# Nanobody substitutions against a bacterial MSMEG_0570 family protein

This site posed a problem of mixed chemistry: aromatic rings and prolines lay among arginines and a lysine, so a binder had to cover nonpolar surface without stranding charged groups. The target was a bacterial nitrogen starvation response protein of the MSMEG_0570 family, and the binder was a 125-residue nanobody. All structures and outcomes here came from computational prediction, not laboratory measurement.

Target sequence: MRFHIRWPDGRAEACYSPSLVIKEHLDVGASYPLADFLARSRTALTIASDRVEAKYGFPCSRALGQLARIEAAARAFSDTPNPCVHVDAFEE

Starting nanobody: QVQLQESGGGLVQAGGSLRLSCAASGRTISDYDMGWFRKAPGKEREFVAAINSISGILYYADSVKGRFAFSRDNAKNTVYLQMNSLKPEDTAVYYCVAIDEDSSFSVETDDSEYWGQGTQVTVSS

Predicted starting complex, target first:
Amino acid sequence: MRFHIRWPDGRAEACYSPSLVIKEHLDVGASYPLADFLARSRTALTIASDRVEAKYGFPCSRALGQLARIEAAARAFSDTPNPCVHVDAFEE
Amino acid sequence: QVQLQESGGGLVQAGGSLRLSCAASGRTISDYDMGWFRKAPGKEREFVAAINSISGILYYADSVKGRFAFSRDNAKNTVYLQMNSLKPEDTAVYYCVAIDEDSSFSVETDDSEYWGQGTQVTVSS
């Protein structure tokens, strides 16, 4: 599944999750402070990878790779005052 | 759809070696997480080894680390399991699996896993 976000500069991104658990941590139409969005995304994508590992015996590198990309992209906004990320949609 | 066919099973003495093959058709294995599972009588199916399609990282169950080696040949569209220092506890039906973690994939609703029919490995004491 995917969760569609909008970065503080207006850039859209389609993020991957191997689990519906992201829907328990993010709300469609909500805007989150960047630090809060990062915490929610880390928690949800870690749980998603753990669910894949529980079923198949190895972690989901796509989930962990997506988390790494989110954390890397967030560094571009370290000097942005009050940066927020918007959740546009879930794609299932 | 990917279709998987395992081969290379058989009867072997403890301490011996076997090489399992899993030939894929219909789709390219480089698009999948590929793995090996085994089912012994009276036991749950258990993870043995896997490769992540993106990172190329190999994963092994603790019970087989240092004895089993997973490999992939993209040109032959085939994955292998080299099994060395075999023990009677390794006796099982070994299954090859392909997992398609595409955009529609969700582990809670997953119908994107494809299993071979299995190959019997029997290790005599």
């Amino acid at each position: 599944m995917r969760f569609h976000i909008r970065w503080p500069d207006g850039r859209a991104e389609a993020c991957y999750s191997p689990s519906l658990v992201i829907k328990e941590h993010l709300d469609v139409g909500a805007s989150y402070p960047l630090a809060d969005f990062l915490a929610r995304s880390r928690t949800a994508l870690t749980i998603a990878s753990d669910r894949v590992e529980a079923k198949y015996g190895f972690p989901c590198s796509r989930a962990l790779g997506q988390l790494a990309r989110i954390e890397a992209a967030a560094r571009a906004f370290s000097d942005t005052p009050n940066p927020c990320v918007h959740v546009d949609a879930f794609e299932e | 759809q990917v279709q998987l066919q395992e081969s290379g099973g058989g009867l072997v003495q403890a301490g011996g070696s076997l090489r399992l093959s899993c030939a894929a058709s219909g789709r390219t294995i480089s698009d999948y997480d590929m793995g090996w599972f085994r089912k012994a009588p009276g036991k749950e199916r258990e993870f043995v080894a896997a490769i992540n399609s993106i990172s190329g990282i190999l994963y092994y169950a603790d019970s087989v680390k240092g004895r089993f080696a997973f490999s992939r040949d993209n040109a032959k569209n085939t994955v292998y399991l080299q099994m060395n220092s075999l023990k009677p506890e390794d006796t099982a039906v070994y299954y090859c699996v392909a997992i398609d973690e595409d955009s529609s994939f969700s582990v809670e609703t997953d119908d994107s896993e494809y299993w071979g029919q299995g190959t019997q490995v029997t290790v005599s004491s």

Numbering runs sequentially along each chain, without an antibody scheme. In the starting model, the nanobody's CDR1, CDR2 and framework gathered around the target loop from Gly57 to Cys60 and its flanking residues. CDR3 ran past target Met1 and the Pro18–Ser19 loop to the helix bearing Arg51, Val52, Lys55 and Tyr56. Each round substituted nanobody residues in the best design so far and was compared with that design.

## Round 1: tyrosine 59 to serine

Tyr59 in CDR2 rested against the target's Phe58 and Pro59. Serine here lowered predicted affinity sharply, and the starting design was kept. No reliable binding arrangement emerged, probably because serine was too small to replace a ring covering two nonpolar residues.

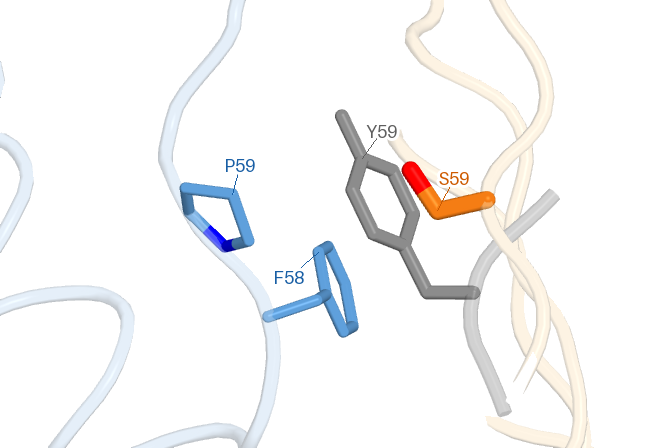
Tyrosine 59 to serine beside target Phe58 and Pro59, with the old side chain in gray, the new one in orange and target residues in blue. The close-ups each come from a single predicted structure, whose polar contacts are dashed; some don't hold up in repeat predictions, and the text doesn't count them.

## Round 2: serine 53 to arginine, tyrosine 59 to phenylalanine, phenylalanine 105 to tyrosine, valine 107 to isoleucine

Ser53 in CDR2 had no stable contact, while Tyr59 covered target Phe58 and Pro59. In CDR3, Phe105 lay on target Pro18 and shared a backbone hydrogen bond with Met1. Val107 nestled among target Ser19, Arg51, Val52 and Lys55, hydrogen bonding through its backbone to Pro18 and Lys55.

With these substitutions, predicted engagement was impaired, and they were dropped. The placement became uncertain. Isoleucine may have crowded the space around Val107, but no single substitution could be blamed.

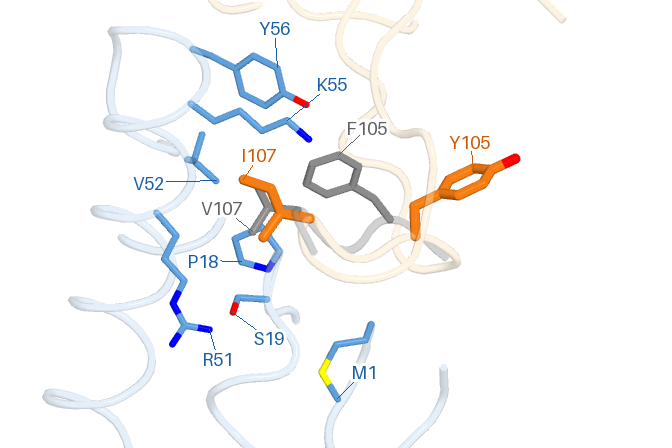
Valine 107 to isoleucine and phenylalanine 105 to tyrosine, with target residues including Met1, Pro18, Val52 and Lys55.

## Round 3: glutamate 101 to aspartate, serine 103 to tryptophan

In CDR3, Glu101 hydrogen bonded to target Tyr16 and lay against Arg62, which its backbone also bonded. Ser103 paired backbones with target Met1 and touched Arg2.

For predicted binding, the pair was harmful and was discarded. The complex could not be modelled with confidence. Aspartate's shorter reach or tryptophan's bulk might have been responsible.

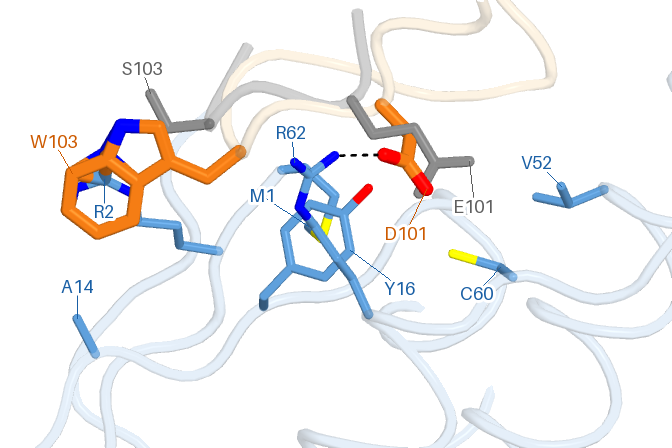
Glutamate 101 to aspartate and serine 103 to tryptophan near target Met1, Arg2, Tyr16 and Arg62.

## Round 4: phenylalanine 105 to tryptophan, threonine 109 to isoleucine

Phe105 contacted target Met1 and Pro18, whereas Thr109, further along CDR3, only grazed Leu20. Together the substitutions cut predicted affinity steeply, and neither was kept. No dependable pose remained. The larger ring might have fitted poorly, though this round could not separate it from the isoleucine.

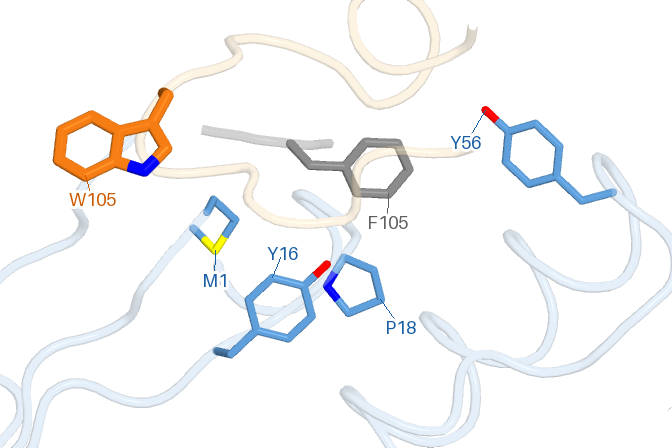
Phenylalanine 105 to tryptophan, laid onto the earlier design's pose, with target Met1, Tyr16, Pro18 and Tyr56.

## Round 5: alanine 50 to arginine, tyrosine 59 to histidine, aspartate 102 to tyrosine, phenylalanine 105 to tyrosine

Ala50 in CDR2 joined Tyr59 against target Phe58. Asp102 in CDR3 brushed target Tyr16 and Arg62, and Phe105 sat on Pro18.

Once the binder took on all four, its predicted engagement was severely impaired, so the starting design stood. The model gave no trustworthy placement. A long, charged arginine beside target Phe58 was one plausible cause among several.

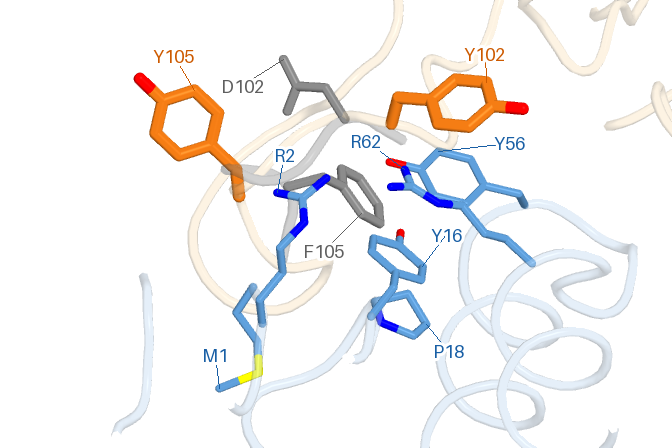
Phenylalanine 105 to tyrosine and aspartate 102 to tyrosine near target Met1, Tyr16, Pro18 and Arg62.

## Round 6: serine 55 to asparagine, tyrosine 59 to histidine, phenylalanine 105 to glutamine, aspartate 110 to glycine

Ser55 in CDR2 skimmed target Ser61, Tyr59 covered Phe58 and Pro59, and Phe105 met Met1 and Pro18. Asp110 in CDR3 formed a salt bridge with target Lys55 and a hydrogen bond with Tyr56.

The set was harmful to predicted binding and was not adopted. Asn55 and His59 preserved the old contacts, but Gln105 and Gly110 made only glancing ones, and Val107 lost its packing on target Arg51 and its bond to Lys55. Nanobody Asp111 picked up target Lys55 and Thr109 settled on Leu20, apparently too little to offset the loosened CDR3.

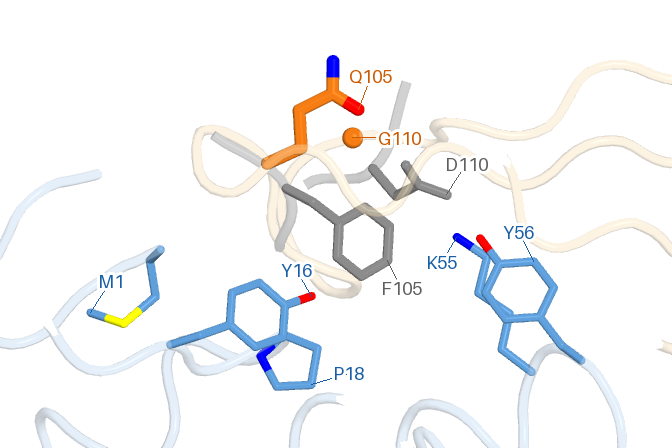
Phenylalanine 105 to glutamine and aspartate 110 to glycine near target Met1, Pro18, Lys55 and Tyr56.

## Round 7: glutamate 101 to leucine

Glu101 contacted target Tyr16 and Arg62. Leucine left predicted affinity essentially unchanged and was not carried forward. Its backbone bonded to both residues, suggesting that the carboxylate was dispensable. At target Lys55, nanobody Asp111 replaced Glu113 in a salt bridge, and Asp110 added a backbone hydrogen bond.

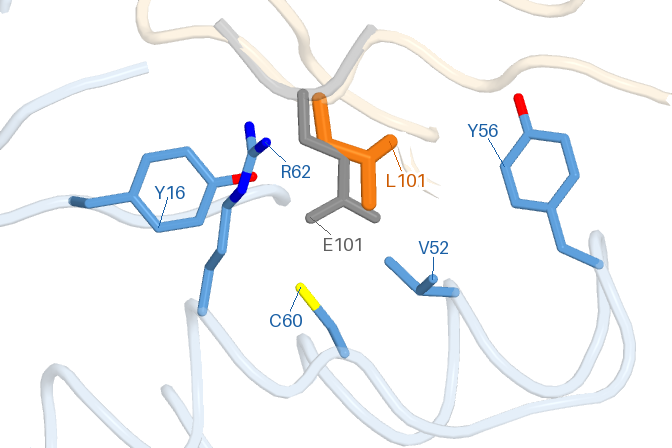
Glutamate 101 to leucine among target Tyr16, Val52, Tyr56, Cys60 and Arg62.

## Round 8: glutamate 101 to methionine, serine 103 to aspartate

Glu101 again started against target Tyr16 and Arg62, and Ser103 against Met1 and Arg2. With both substitutions, predicted engagement was greatly enhanced, and this became the best design so far.

Met101 made backbone hydrogen bonds to target Tyr16 and Arg62 while reaching Val52, Tyr56 and Cys60. Asp103 kept serine's contacts and added salt bridges to target Arg2 and Arg62. The contacts at Lys55 shifted as in round 7. The pair seemed to sort the chemistry, placing a flexible nonpolar chain in a hydrophobic recess and an acid between two arginines.

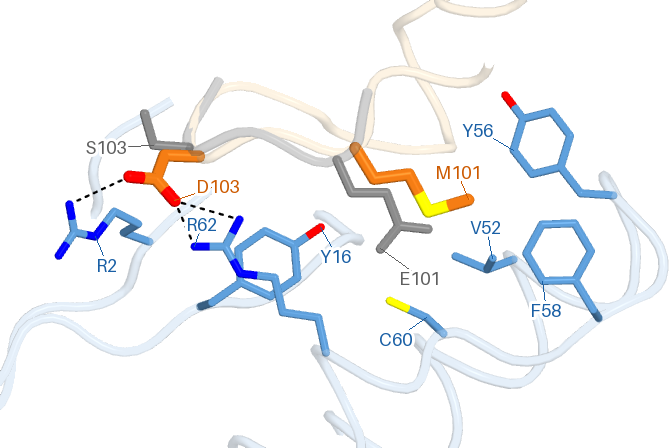
Glutamate 101 to methionine and serine 103 to aspartate, with target Arg2, Val52, Tyr56, Cys60 and Arg62.

## Round 9: glutamate 108 to leucine

Glu108 in CDR3 lay against target Ser19 and Leu20, hydrogen bonded to Ser19 and the Leu20 backbone, and formed a salt bridge with Arg51. For predicted binding, leucine was very harmful, so glutamate stayed. The pose became unreliable, presumably because a hydrocarbon side chain could supply none of those polar interactions.

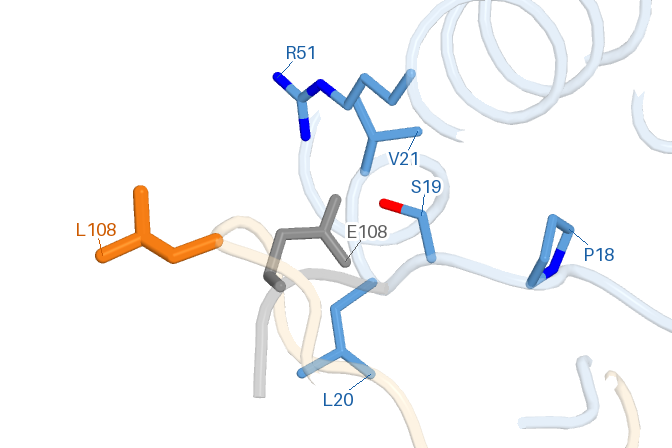
Glutamate 108 to leucine beside target Ser19, Leu20 and Arg51.

## Round 10: threonine 28 to serine

Thr28 in CDR1 had no lasting contact with the target. Serine kept predicted affinity about the same and was not retained. It too stayed clear of the interface, which probably explained the indifference, although nanobody Glu113 regained its salt bridge to target Lys55.

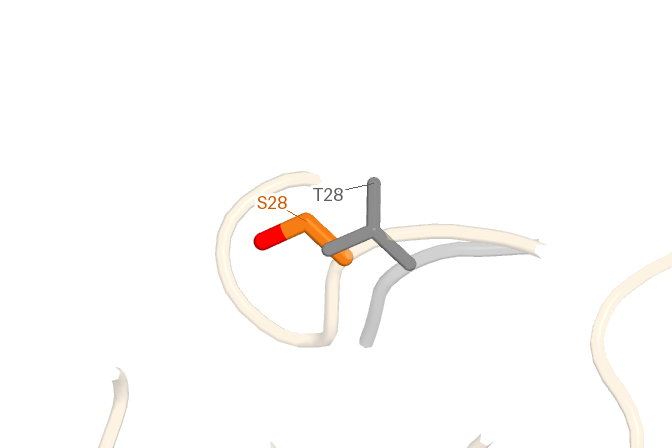
Threonine 28 to serine, with no target residue close enough to be drawn.

## Round 11: aspartate 33 to leucine, tyrosine 59 to leucine, serine 106 to phenylalanine, valine 107 to phenylalanine

Asp33 in CDR1 and Tyr59 both leaned on target Phe58. In CDR3, Ser106 touched target Leu20, and Val107 sat between the Pro18–Ser19 loop and the helix.

With these four, predicted engagement was badly impaired, and all were dropped. No convincing complex formed in the model. Crowding at 107 and loss of the ring at 59 were both possible causes.

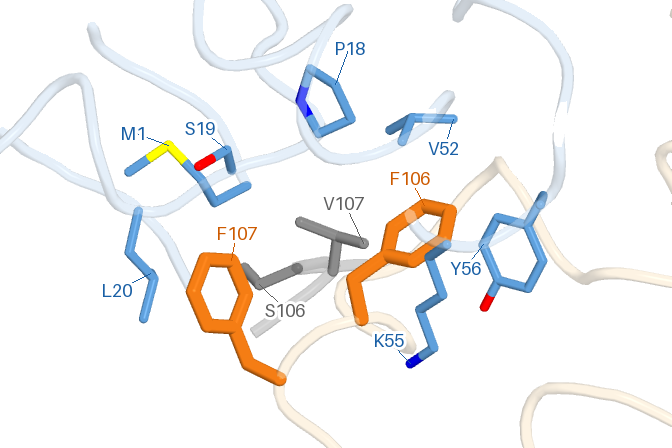
Valine 107 to phenylalanine and serine 106 to phenylalanine, laid onto the earlier design's pose, near target Pro18, Leu20, Val52 and Lys55.

## Round 12: tyrosine 59 to methionine, glutamate 108 to alanine

Tyr59 covered target Phe58 and Pro59, and Glu108 held Ser19, Leu20 and Arg51. The pair was very harmful to predicted binding and was set aside. The placement was again uncertain. Each position had already proved sensitive alone, so either loss might have sufficed.

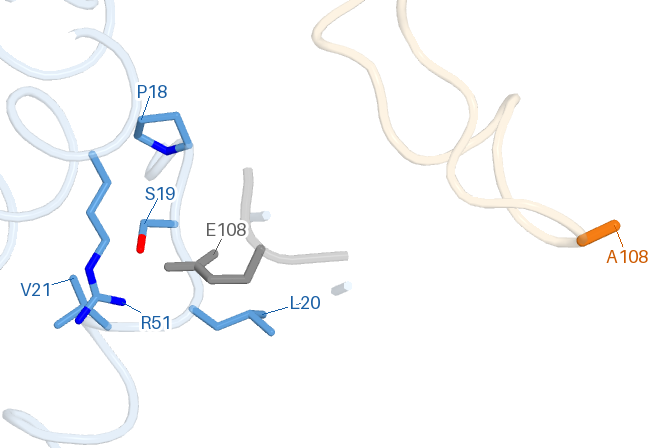
Glutamate 108 to alanine, laid onto the earlier design's pose, beside target Ser19, Leu20 and Arg51.

## Round 13: aspartate 103 to serine

Asp103 bridged target Arg2 and Arg62. Returning it to serine lowered predicted affinity, so aspartate remained. Ser103 kept the backbone bond to target Met1 and the packing on Arg2 but lost both salt bridges. Because Met101 stayed in place, this isolated a contribution from Asp103, most likely through its charge.

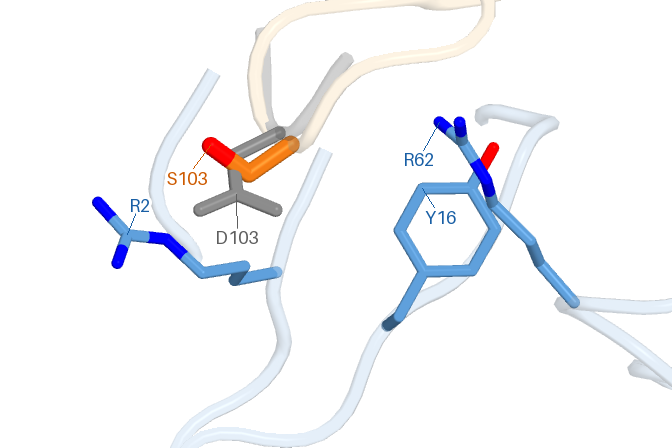
Aspartate 103 to serine near target Arg2, Tyr16 and Arg62.

## Round 14: asparagine 52 to threonine

Asn52 in CDR2 lay against target Ser61 and hydrogen bonded to it. With threonine, predicted engagement was enhanced, giving a new best design so far. Thr52 still touched target Ser61 but no longer made the hydrogen bond, so the contacts did not explain the gain.

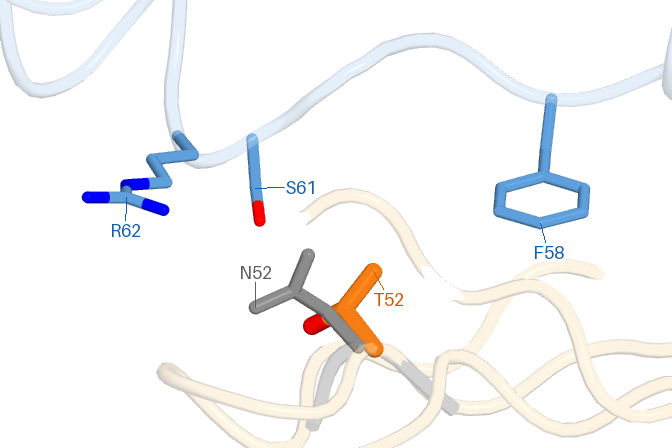
Asparagine 52 to threonine near target Phe58, Ser61 and Arg62.

## Round 15: aspartate 33 to tyrosine

Asp33 rested on target Phe58. For predicted binding, tyrosine was harmful and was not kept. Tyr33 retained that contact and added hydrogen bonds to target Ser61 and the Arg62 backbone, but nanobody Ile54 lost its packing on Arg62. The ring may have gained its bonds by displacing a useful neighbor.

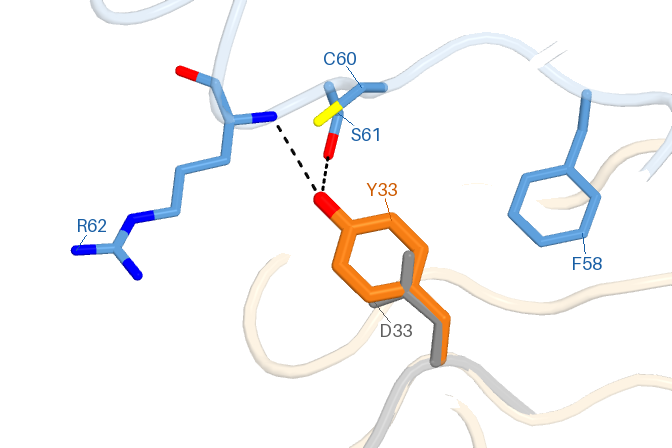
Aspartate 33 to tyrosine beside target Phe58, Cys60, Ser61 and Arg62.

## Round 16: phenylalanine 105 to tryptophan

Phe105 lay on target Pro18 and paired backbones with Met1. Tryptophan, this time alone, reduced predicted affinity greatly, and phenylalanine stayed. Trp105 kept both contacts and also reached target Val52 and Tyr56. The added contacts offered no explanation for the drop, though the larger ring might have strained the loop.

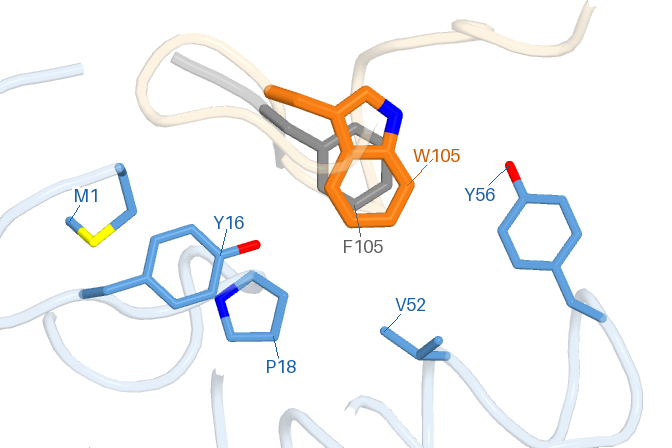
Phenylalanine 105 to tryptophan among target Met1, Tyr16, Pro18, Val52 and Tyr56.

## Round 17: serine 53 to glutamate, aspartate 102 to asparagine, serine 106 to leucine, serine 112 to tyrosine

Ser53 in CDR2 and Ser112 in CDR3 had no consistent contacts. Asp102 brushed target Tyr16 and Arg62, and Ser106 touched Leu20. With all four substitutions, predicted engagement was enhanced, and they were carried forward.

Leu106 spread across target Met1, Ser19 and Leu20, while Glu53, Asn102 and Tyr112 added no contacts. Phe105 took over from Met101 on target Tyr56. At target Lys55, backbone bonds from Val107 and Thr109 replaced that from Asp110, and the Asp111 salt bridge was lost. Leucine's wider nonpolar coverage was a plausible contributor, but it was never tested alone.

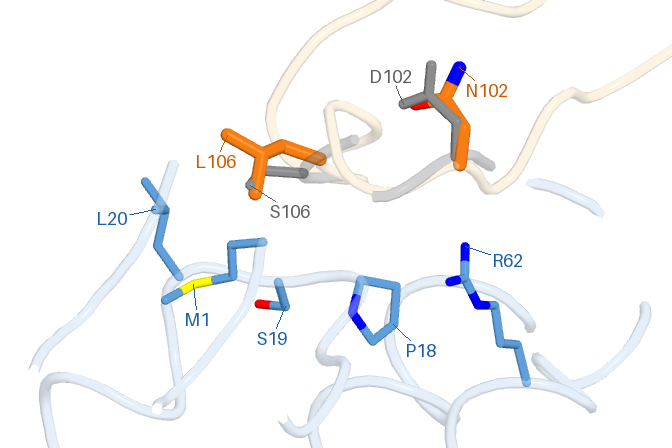
Serine 106 to leucine and aspartate 102 to asparagine, with target Met1, Ser19, Leu20 and Arg62.

## The final design

The round 17 design was the best overall, with a confidently modelled interface and far stronger predicted binding than the start. It carried Met101 and Asp103 from round 8, Thr52 from round 14, and Glu53, Asn102, Leu106 and Tyr112 from round 17.

Final nanobody: QVQLQESGGGLVQAGGSLRLSCAASGRTISDYDMGWFRKAPGKEREFVAAITEISGILYYADSVKGRFAFSRDNAKNTVYLQMNSLKPEDTAVYYCVAIDMNDSFLVETDDYEYWGQGTQVTVSS

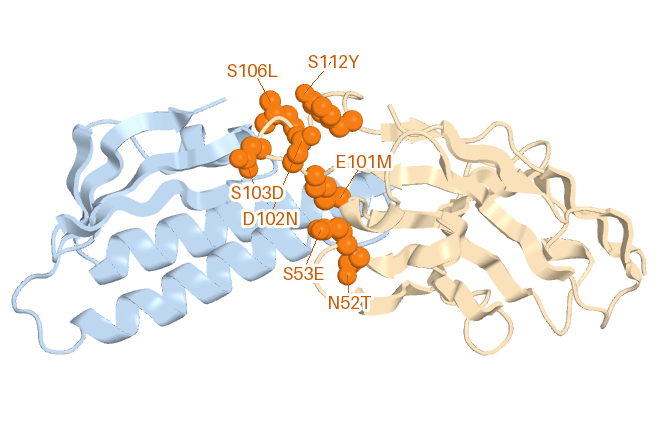
The whole final complex, with the target in pale blue, the binder in pale orange and side chains that differ from the start as orange spheres.

## What this target wants from a binder

The predictions favored close nonpolar cover for the target's Tyr56–Pro59 stretch, supplied by nanobody Phe37, Phe47, Ala50, Tyr59 and Ile99. Within CDR3, they favored phenylalanine at 105 on target Pro18 and a compact valine at 107 against the helix. Methionine at 101, reaching target Val52 and Cys60, and leucine at 106, over Met1 and Leu20, suited the nonpolar patches, though both arrived with other substitutions. Threonine was preferred to asparagine at 52.

The target's positive charges were met by acids: Asp103 at Arg2 and Arg62, Glu108 at Arg51 and the Ser19–Leu20 backbone, and Asp110 and Glu113 at Lys55. Single substitutions supported the first two directly, whereas the partners of Lys55 shifted between models.

The predictions argued against shrinking nanobody Tyr59 to serine, removing the acid at 103 or 108, and installing tyrosine at 33 or tryptophan at 105. Larger residues at 107 were also suspect, though tried only in combination. Extra contacts alone did not ensure better predicted binding, and the favored side chains appeared to match both the chemistry and the room available.